# Mutating a nanobody against a Paraburkholderia protein

The target is a carboxymuconolactone decarboxylase-like domain-containing protein from Paraburkholderia xenovorans: MPRLPFASHTATPLINILSHAPEVAKRWRETNEFLRMGGQIDPDLKEEVRRAVAQEAGCRFCATVSGAPKGHYDDVRVAAAVRFATVVASHPKGIADSDFDVLKEHFSLAEIVELLAWICYNYGAEMLGAMLDLDDASEAEQKFYASYLERLKKRANIAA

The starting binder is a 117-residue nanobody: QVQLQESGGGLVQPGGSLRLSCAASGSLSDVAVVGWYRQAPGKQREPVAISPSNGPPRYAEPVKGRFTISRDNAQNKVYLQMNSLKPEDTAVYYCWLKFNGSIYRSWGQGTQVTVSS

In silico complex, binder last:
Amino acid sequence: MPRLPFASHTATPLINILSHAPEVAKRWRETNEFLRMGGQIDPDLKEEVRRAVAQEAGCRFCATVSGAPKGHYDDVRVAAAVRFATVVASHPKGIADSDFDVLKEHFSLAEIVELLAWICYNYGAEMLGAMLDLDDASEAEQKFYASYLERLKKRANIAA
Amino acid sequence: QVQLQESGGGLVQPGGSLRLSCAASGSLSDVAVVGWYRQAPGKQREPVAISPSNGPPRYAEPVKGRFTISRDNAQNKVYLQMNSLKPEDTAVYYCWLKFNGSIYRSWGQGTQVTVSS
Repeated sequence: MPRLPFASHTATPLINILSHAPEVAKRWRETNEFLRMGGQIDPDLKEEVRRAVAQEAGCRFCATVSGAPKGHYDDVRVAAAVRFATVVASHPKGIADSDFDVLKEHFSLAEIVELLAWICYNYGAEMLGAMLDLDDASEAEQKFYASYLERLKKRANIAA
Repeated sequence: QVQLQESGGGLVQPGGSLRLSCAASGSLSDVAVVGWYRQAPGKQREPVAISPSNGPPRYAEPVKGRFTISRDNAQNKVYLQMNSLKPEDTAVYYCWLKFNGSIYRSWGQGTQVTVSS
């Protein structure tokens, strides 16, 4: 049982609870949409990064809504980003210059900033999910999330 | 929304070259990413080349070393130089871009490239 009731039933559980404060929910959602779909990094890479962060921050909904990251990636950019995100989410005080050196081999400085912002946004969202004691994602919630991602890709005109 | 129009497609023999042009109706100075996709008959659109404004271009594996994306910001154009063309490059080619601060991709109408002996 989440620690706060839903204010709406039209979005993900976190946004539904944040909707008690509609302007907070709006800006939180808009930031998510821009960080996920905007910028220079492929949204599919960003979803793998989200999955990696979700395994570390204690939000049961976040960890179960679309599962864990893959154990292996052929795309070295995806592999590097997922590894970095896992390290950051599990040991944020332990980040070293060498972790950034790996990123610099695969990403421009603008892309690194974009990736850091996405990681930190998701870590904060997952802290909220943990504090609110969100349940594991139901099958219906998993389907809703997959559908939400498809609707967001359509709004971004990715498959046009 | 910016409007995009491709040109430069056509019929070419294997081993030949084409240069595709994409004219934008507005300035490219605030663009985050430009790119090219292609769609072969009966298939989904697939990426060909991507050029972020703050990094080197990247290419799909089948076209690496043969295709080059570039742009001319003064003329608001994006180009795709296609060399050593193969029959499997036959497709409609679409340019696209995304501005800084936006999630929305603007697409052109497409230009047909046919590689046939």

The site on the target includes a helix carrying F34 and M37, the following loop through Q40, a patch formed by R77, S108, A110 and E111, and the C-terminal stretch from K154 to A160. Numbering is sequential along each chain and follows no antibody scheme.

Every structure and change in binding here is computed, with nothing measured. Each mutant is compared with the parent sequence, meaning the best design so far.

## G101V, Y104H and R105M

This mutant alters the binder's CDR3 loop. G101 grazes target F34, Y104 hydrogen-bonds to target N157, and R105 lies against target I158 while its backbone bonds to A156 and N157.

The mutant shows essentially unchanged predicted binding, so the parent stays. H104 touches N157 without the hydrogen bond, and M105 keeps arginine's contacts, as is reasonable for bonds made through the backbone.

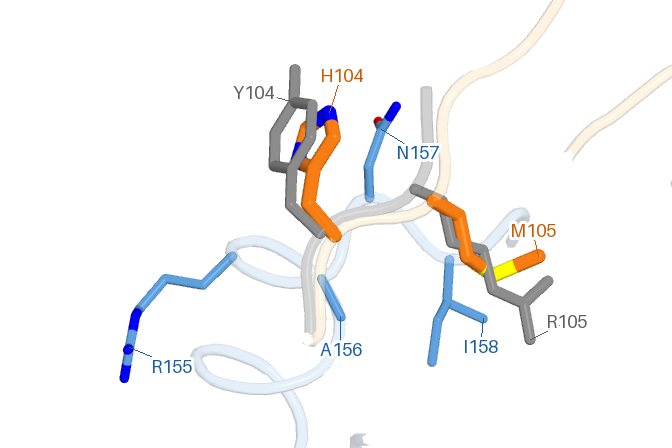
R105M and Y104H beside target R155, A156, N157 and I158, with old side chains gray, new ones orange and target residues blue. These views use one predicted model apiece and draw its polar contacts as dashes; the text counts only contacts that most of the models share.

## N54D

In CDR2, binder N54 rests against target A110 and bonds through its backbone to S108. Aspartate keeps the shape and adds a negative charge.

Given N54D, the binder is expected to bind far worse. The mutant cannot be placed reliably on the target, so there are no contacts to explain the drop.

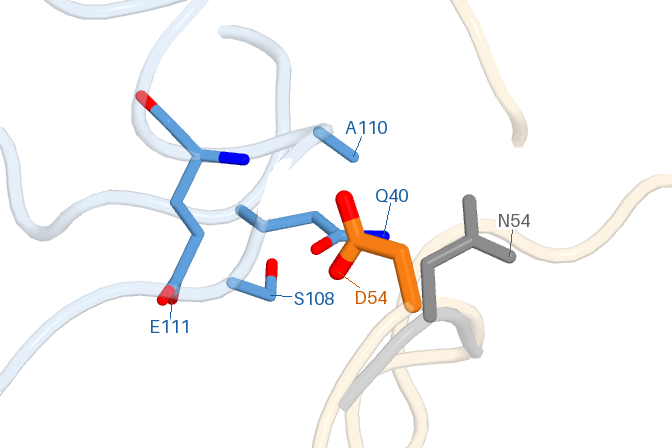
N54D laid onto the parent's pose, with target Q40, S108, A110 and E111.

## R58E, G101H and R105M

Binder R58 forms a salt bridge with target E111 and lies against the like-charged R77. Its charge is reversed here, alongside mutations at G101, near target F34, and R105, on the target's C-terminal stretch.

With these mutations, predicted affinity falls sharply, and no trustworthy complex emerges. Glutamate may be repelled by E111, though the blame cannot be pinned on one mutation.

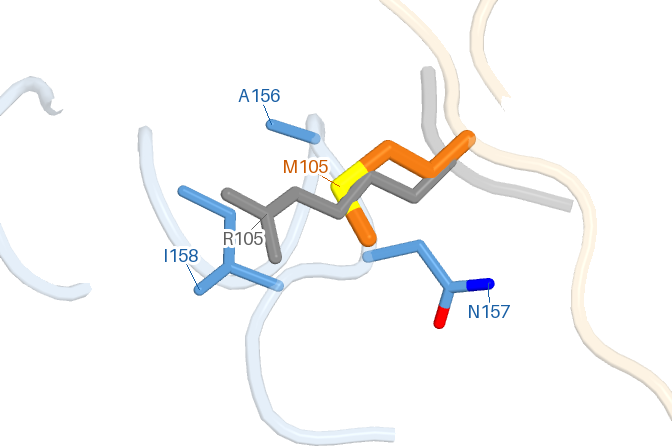
R105M laid onto the parent's pose, with target A156, N157 and I158.

## S53Y, I103V and Y104L

Binder S53 only brushes target Q40, I103 nestles against target F34, M37 and A156, and Y104 bonds to target N157.

Relative to the parent sequence, this mutant is predicted to bind far worse, and its position on the target is uncertain. Valine offers less hydrophobic surface, leucine lacks a hydroxyl, and tyrosine adds bulk at 53. Any of these could contribute.

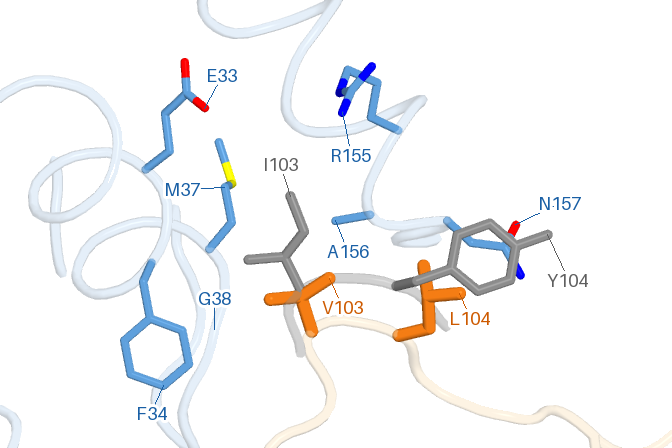
I103V and Y104L with target E33, F34, M37, G38, R155, A156 and N157.

## G101T

Binder G101, at the fringe of target F34, becomes threonine.

The change seems to help predicted binding, and the mutant becomes the parent sequence. T101 still hardly reaches F34, so contacts do not explain the gain. A beta-branched residue is less flexible than glycine and may steady CDR3.

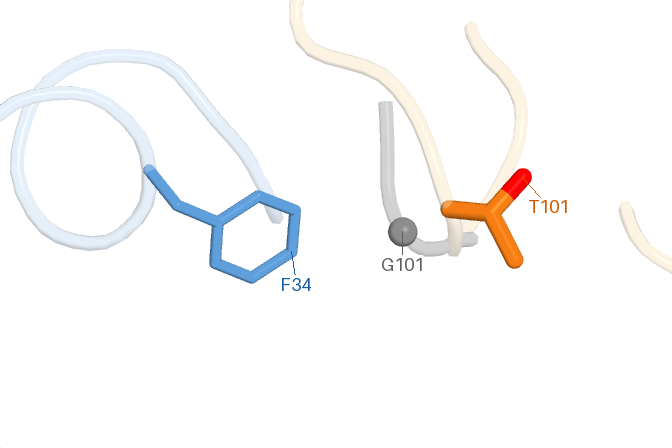
G101T beside target F34.

## S53R, N54D and Y104R

These mutations replace binder S53, which skims target Q40, binder N54, which meets target S108 and A110, and binder Y104, which bonds to target N157.

All told, the mutant is predicted to bind more strongly, and all three mutations are carried forward. The backbones of R53 and D54 now bond to Q40. D54 also lies against Q40 and bonds to it through its side chain, while keeping S108 and A110. R104 bonds to the backbone of target R155 and touches A156 and N157. Elsewhere, binder R105 settles against N157, A32 loses its backbone bond to Q40, and I103 slips off A156.

Glutamine's amide is a good partner for a carboxylate, so the network around Q40 may be responsible, although no mutation is isolated. N54D fares very badly alone in the starting sequence, which suggests that its effect depends on the residues around it.

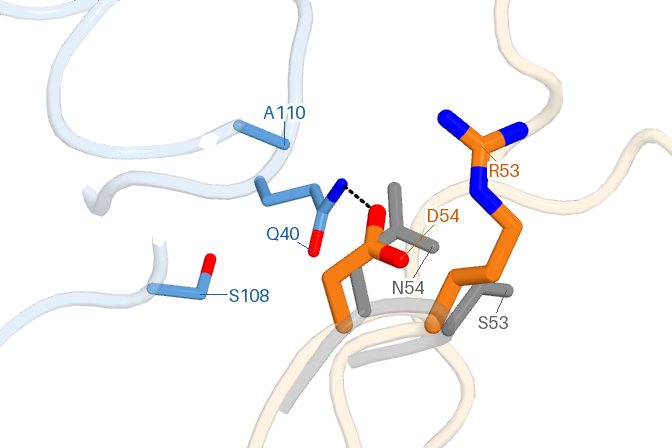
N54D and S53R with target Q40, S108 and A110.

## D54R

Binder D54, which engages target Q40, S108 and A110, becomes a long, positive arginine.

The mutant shows poorer predicted binding. R54 keeps the backbone bonds and the A110 contact, but its side chain neither bonds to nor rests on Q40, and binder V33 loses Q40 too. In this background, the short carboxylate appears to suit the glutamine better.

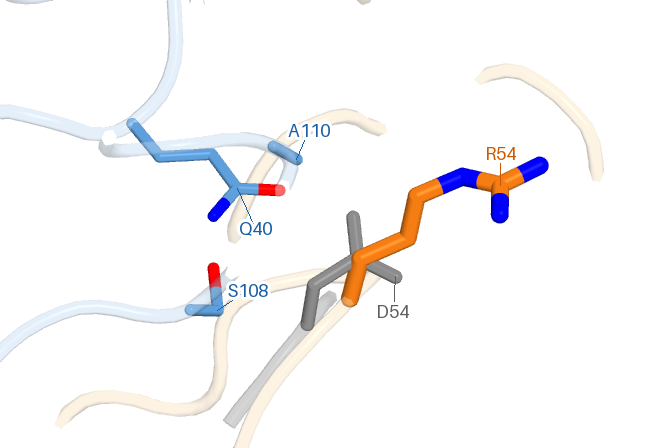
D54R with target Q40, S108 and A110.

## T101G

Binder T101, in glancing contact with target F34, reverts to glycine.

With glycine back, the binder is expected to bind worse, so threonine stays. The contact with F34 remains marginal, which again hints at an effect on loop flexibility.

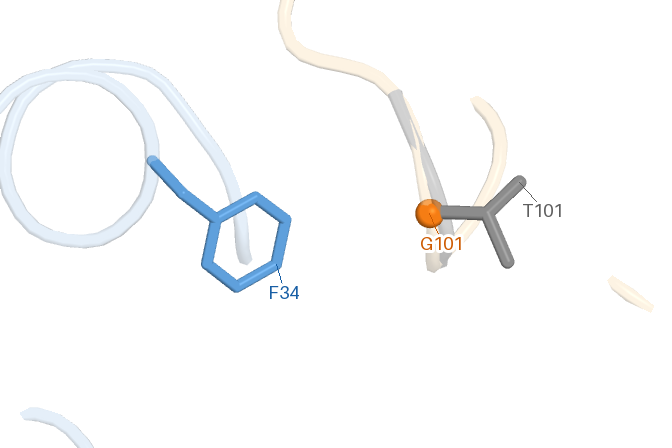
T101G beside target F34.

## N100L

Binder N100 also scarcely reaches target F34. Leucine replaces its amide with a hydrocarbon of similar size.

Computed affinity rises with this mutation, and L100 joins the parent sequence. Leucine makes no more than the same faint contact, so the interface offers no clear explanation.

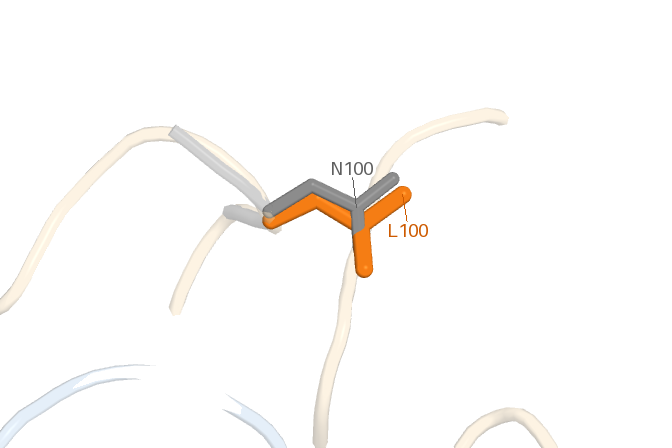
N100L, with no target residue close enough to be drawn.

## L100R, T101G and R104Y

Binder L100 and T101 border target F34, while R104 bonds to the backbone of target R155 and leans on N157.

Against the parent sequence, this mutant is predicted to bind far worse, with no dependable binding geometry. T101G is already unfavorable alone and probably contributes, but the roles of the other two cannot be separated.

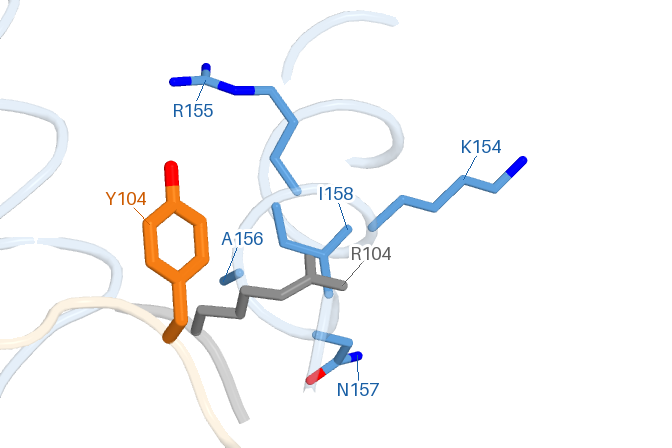
R104Y with target K154, R155, A156, N157 and I158.

## R58L

Binder R58 sits between an attractive charge, target E111, and a repulsive one, target R77. Leucine is neutral.

On balance, the mutant binds more weakly in the model. L58 still touches R77 but has no salt bridge, suggesting that pairing with E111 is worth more than relief from the repulsion.

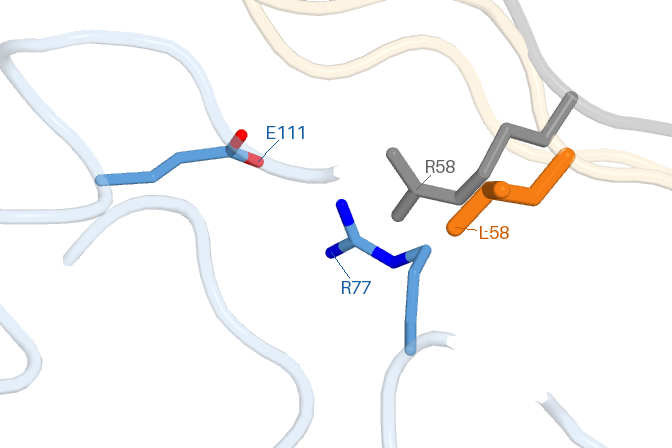
R58L with target R77 and E111.

## T101I

Binder T101, on the edge of target F34, becomes isoleucine, keeping its beta branch and losing its hydroxyl.

The change seems to leave predicted binding about the same, and threonine is retained. I101 also just grazes F34. Branching may matter more than polarity here. Valine is branched too, but its companion mutations in the first mutant obscure its effect.

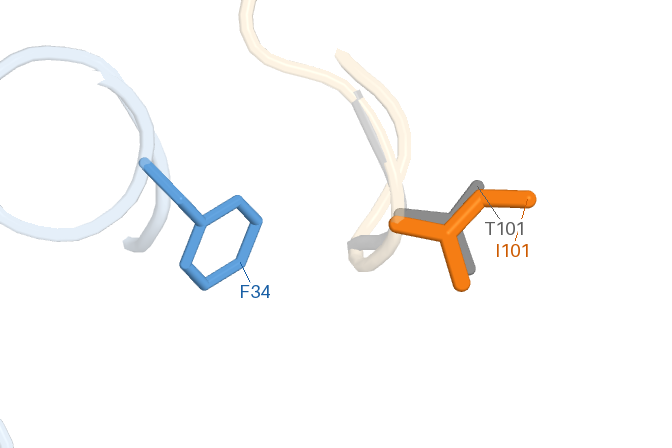
T101I beside target F34.

## I103F

In the current parent, binder I103 sits against target F34, M37 and A156. Phenylalanine puts a larger, aromatic group there.

The mutant shows poorer predicted binding. F103 keeps those partners and also reaches target E33, L152 and R155, while binder K98 loses its contact with target G38. The ring may be bulky enough to disturb its surroundings, so touching more of the target need not mean fitting it better.

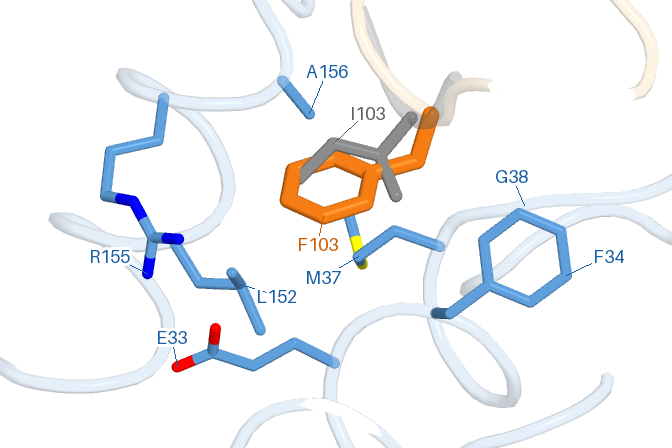
I103F with target E33, F34, M37, G38, L152, R155 and A156.

## P52S

Binder P52, in CDR2, rests against target Q40.

Given serine here, the binder is expected to bind worse. S52 still meets Q40, and binder R104 gains contact with target A156, but D54 no longer lies against Q40 or bonds to target S108. Proline's rigid ring plausibly holds the loop in position for D54.

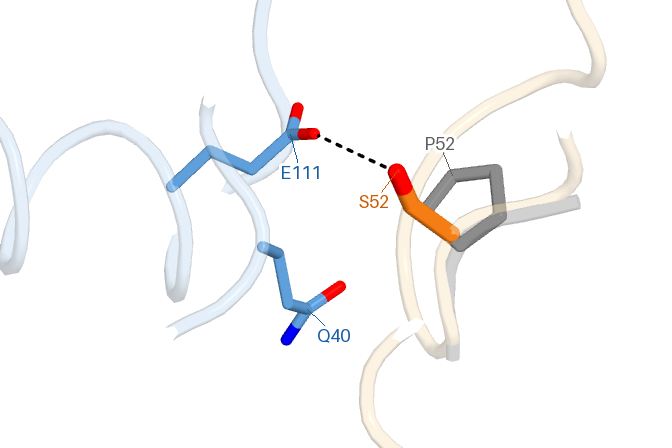
P52S with target Q40 and E111.

## R53V

Binder R53, whose backbone bonds to target Q40, becomes a short, branched valine.

Modelled affinity falls steeply. V53 touches Q40 without the hydrogen bond, and neighboring D54 stops resting on Q40. Because the lost bond comes from the backbone, valine may be changing the loop's shape, though losing the charge could also matter.

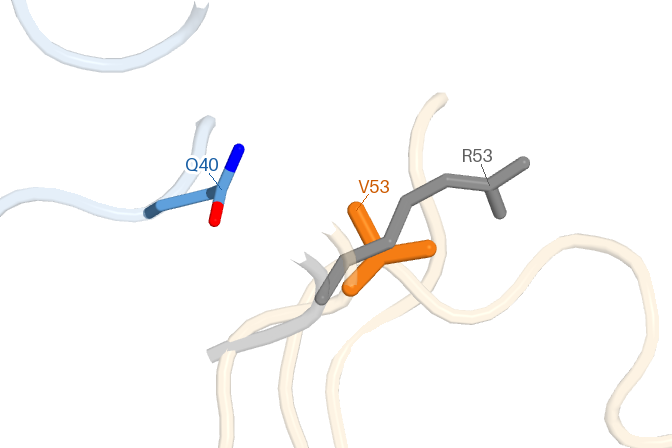
R53V beside target Q40.

## R58Y

Binder R58, paired with target E111 and close to R77, becomes tyrosine.

Relative to the parent sequence, R58Y is predicted to bind worse and is not kept. Y58 lies against R77 and hydrogen-bonds to it, and binder P52 now touches E111. As with leucine, nothing seems to make up for the missing salt bridge.

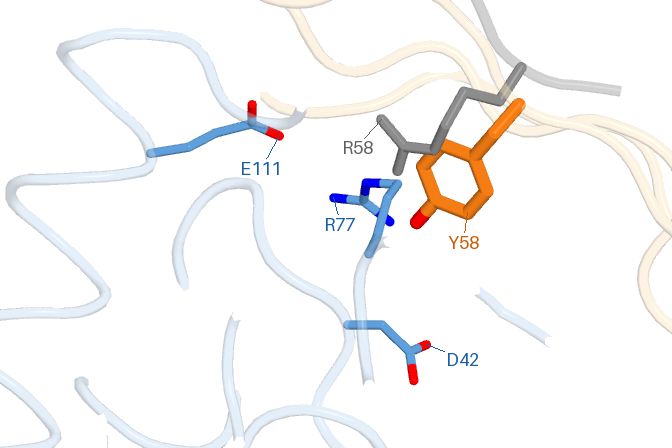
R58Y with target D42, R77 and E111.

## The resulting design

The best design carries S53R, N54D, N100L, G101T and Y104R: QVQLQESGGGLVQPGGSLRLSCAASGSLSDVAVVGWYRQAPGKQREPVAISPRDGPPRYAEPVKGRFTISRDNAQNKVYLQMNSLKPEDTAVYYCWLKFLTSIRRSWGQGTQVTVSS

It is predicted to bind far better than the starting nanobody, with moderate confidence in the modelled interface.

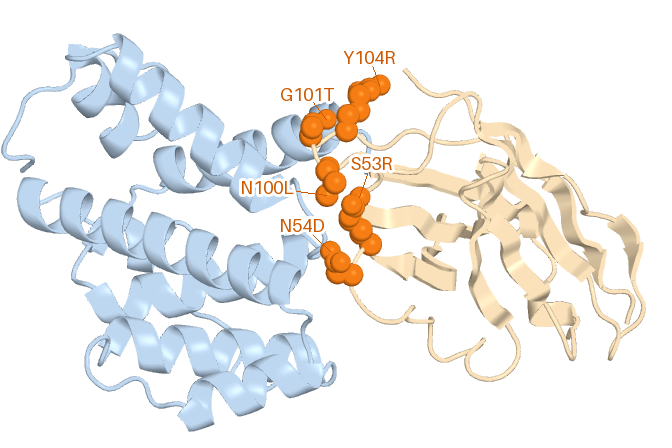
The final complex, with the target pale blue, the binder pale orange and side chains that differ from the start as orange spheres.

## What this target wants

The predictions favor a CDR2 arranged around target Q40, with a rigid proline at binder position 52, arginine at 53 and a short hydrogen-bond acceptor, aspartate, at 54. That aspartate is favored only in the background containing R53, T101 and R104. Position 58 is best left positive to pair with target E111, despite nearby R77.

In CDR3, they favor a medium-sized hydrophobic isoleucine at 103 against target F34 and M37, leucine at 100, and threonine or isoleucine at 101, although these last two positions hardly contact the target. Binder R104, the backbone at 105 and framework W107 hold the target's C-terminal stretch, while K98 bonds to the backbone of target M37 and G39. None of those four is tested alone.

The predictions argue against glycine at 101, phenylalanine at 103, serine at 52, arginine at 54, giving up the salt bridge at 58 and, especially, valine at 53 or N54D on its own.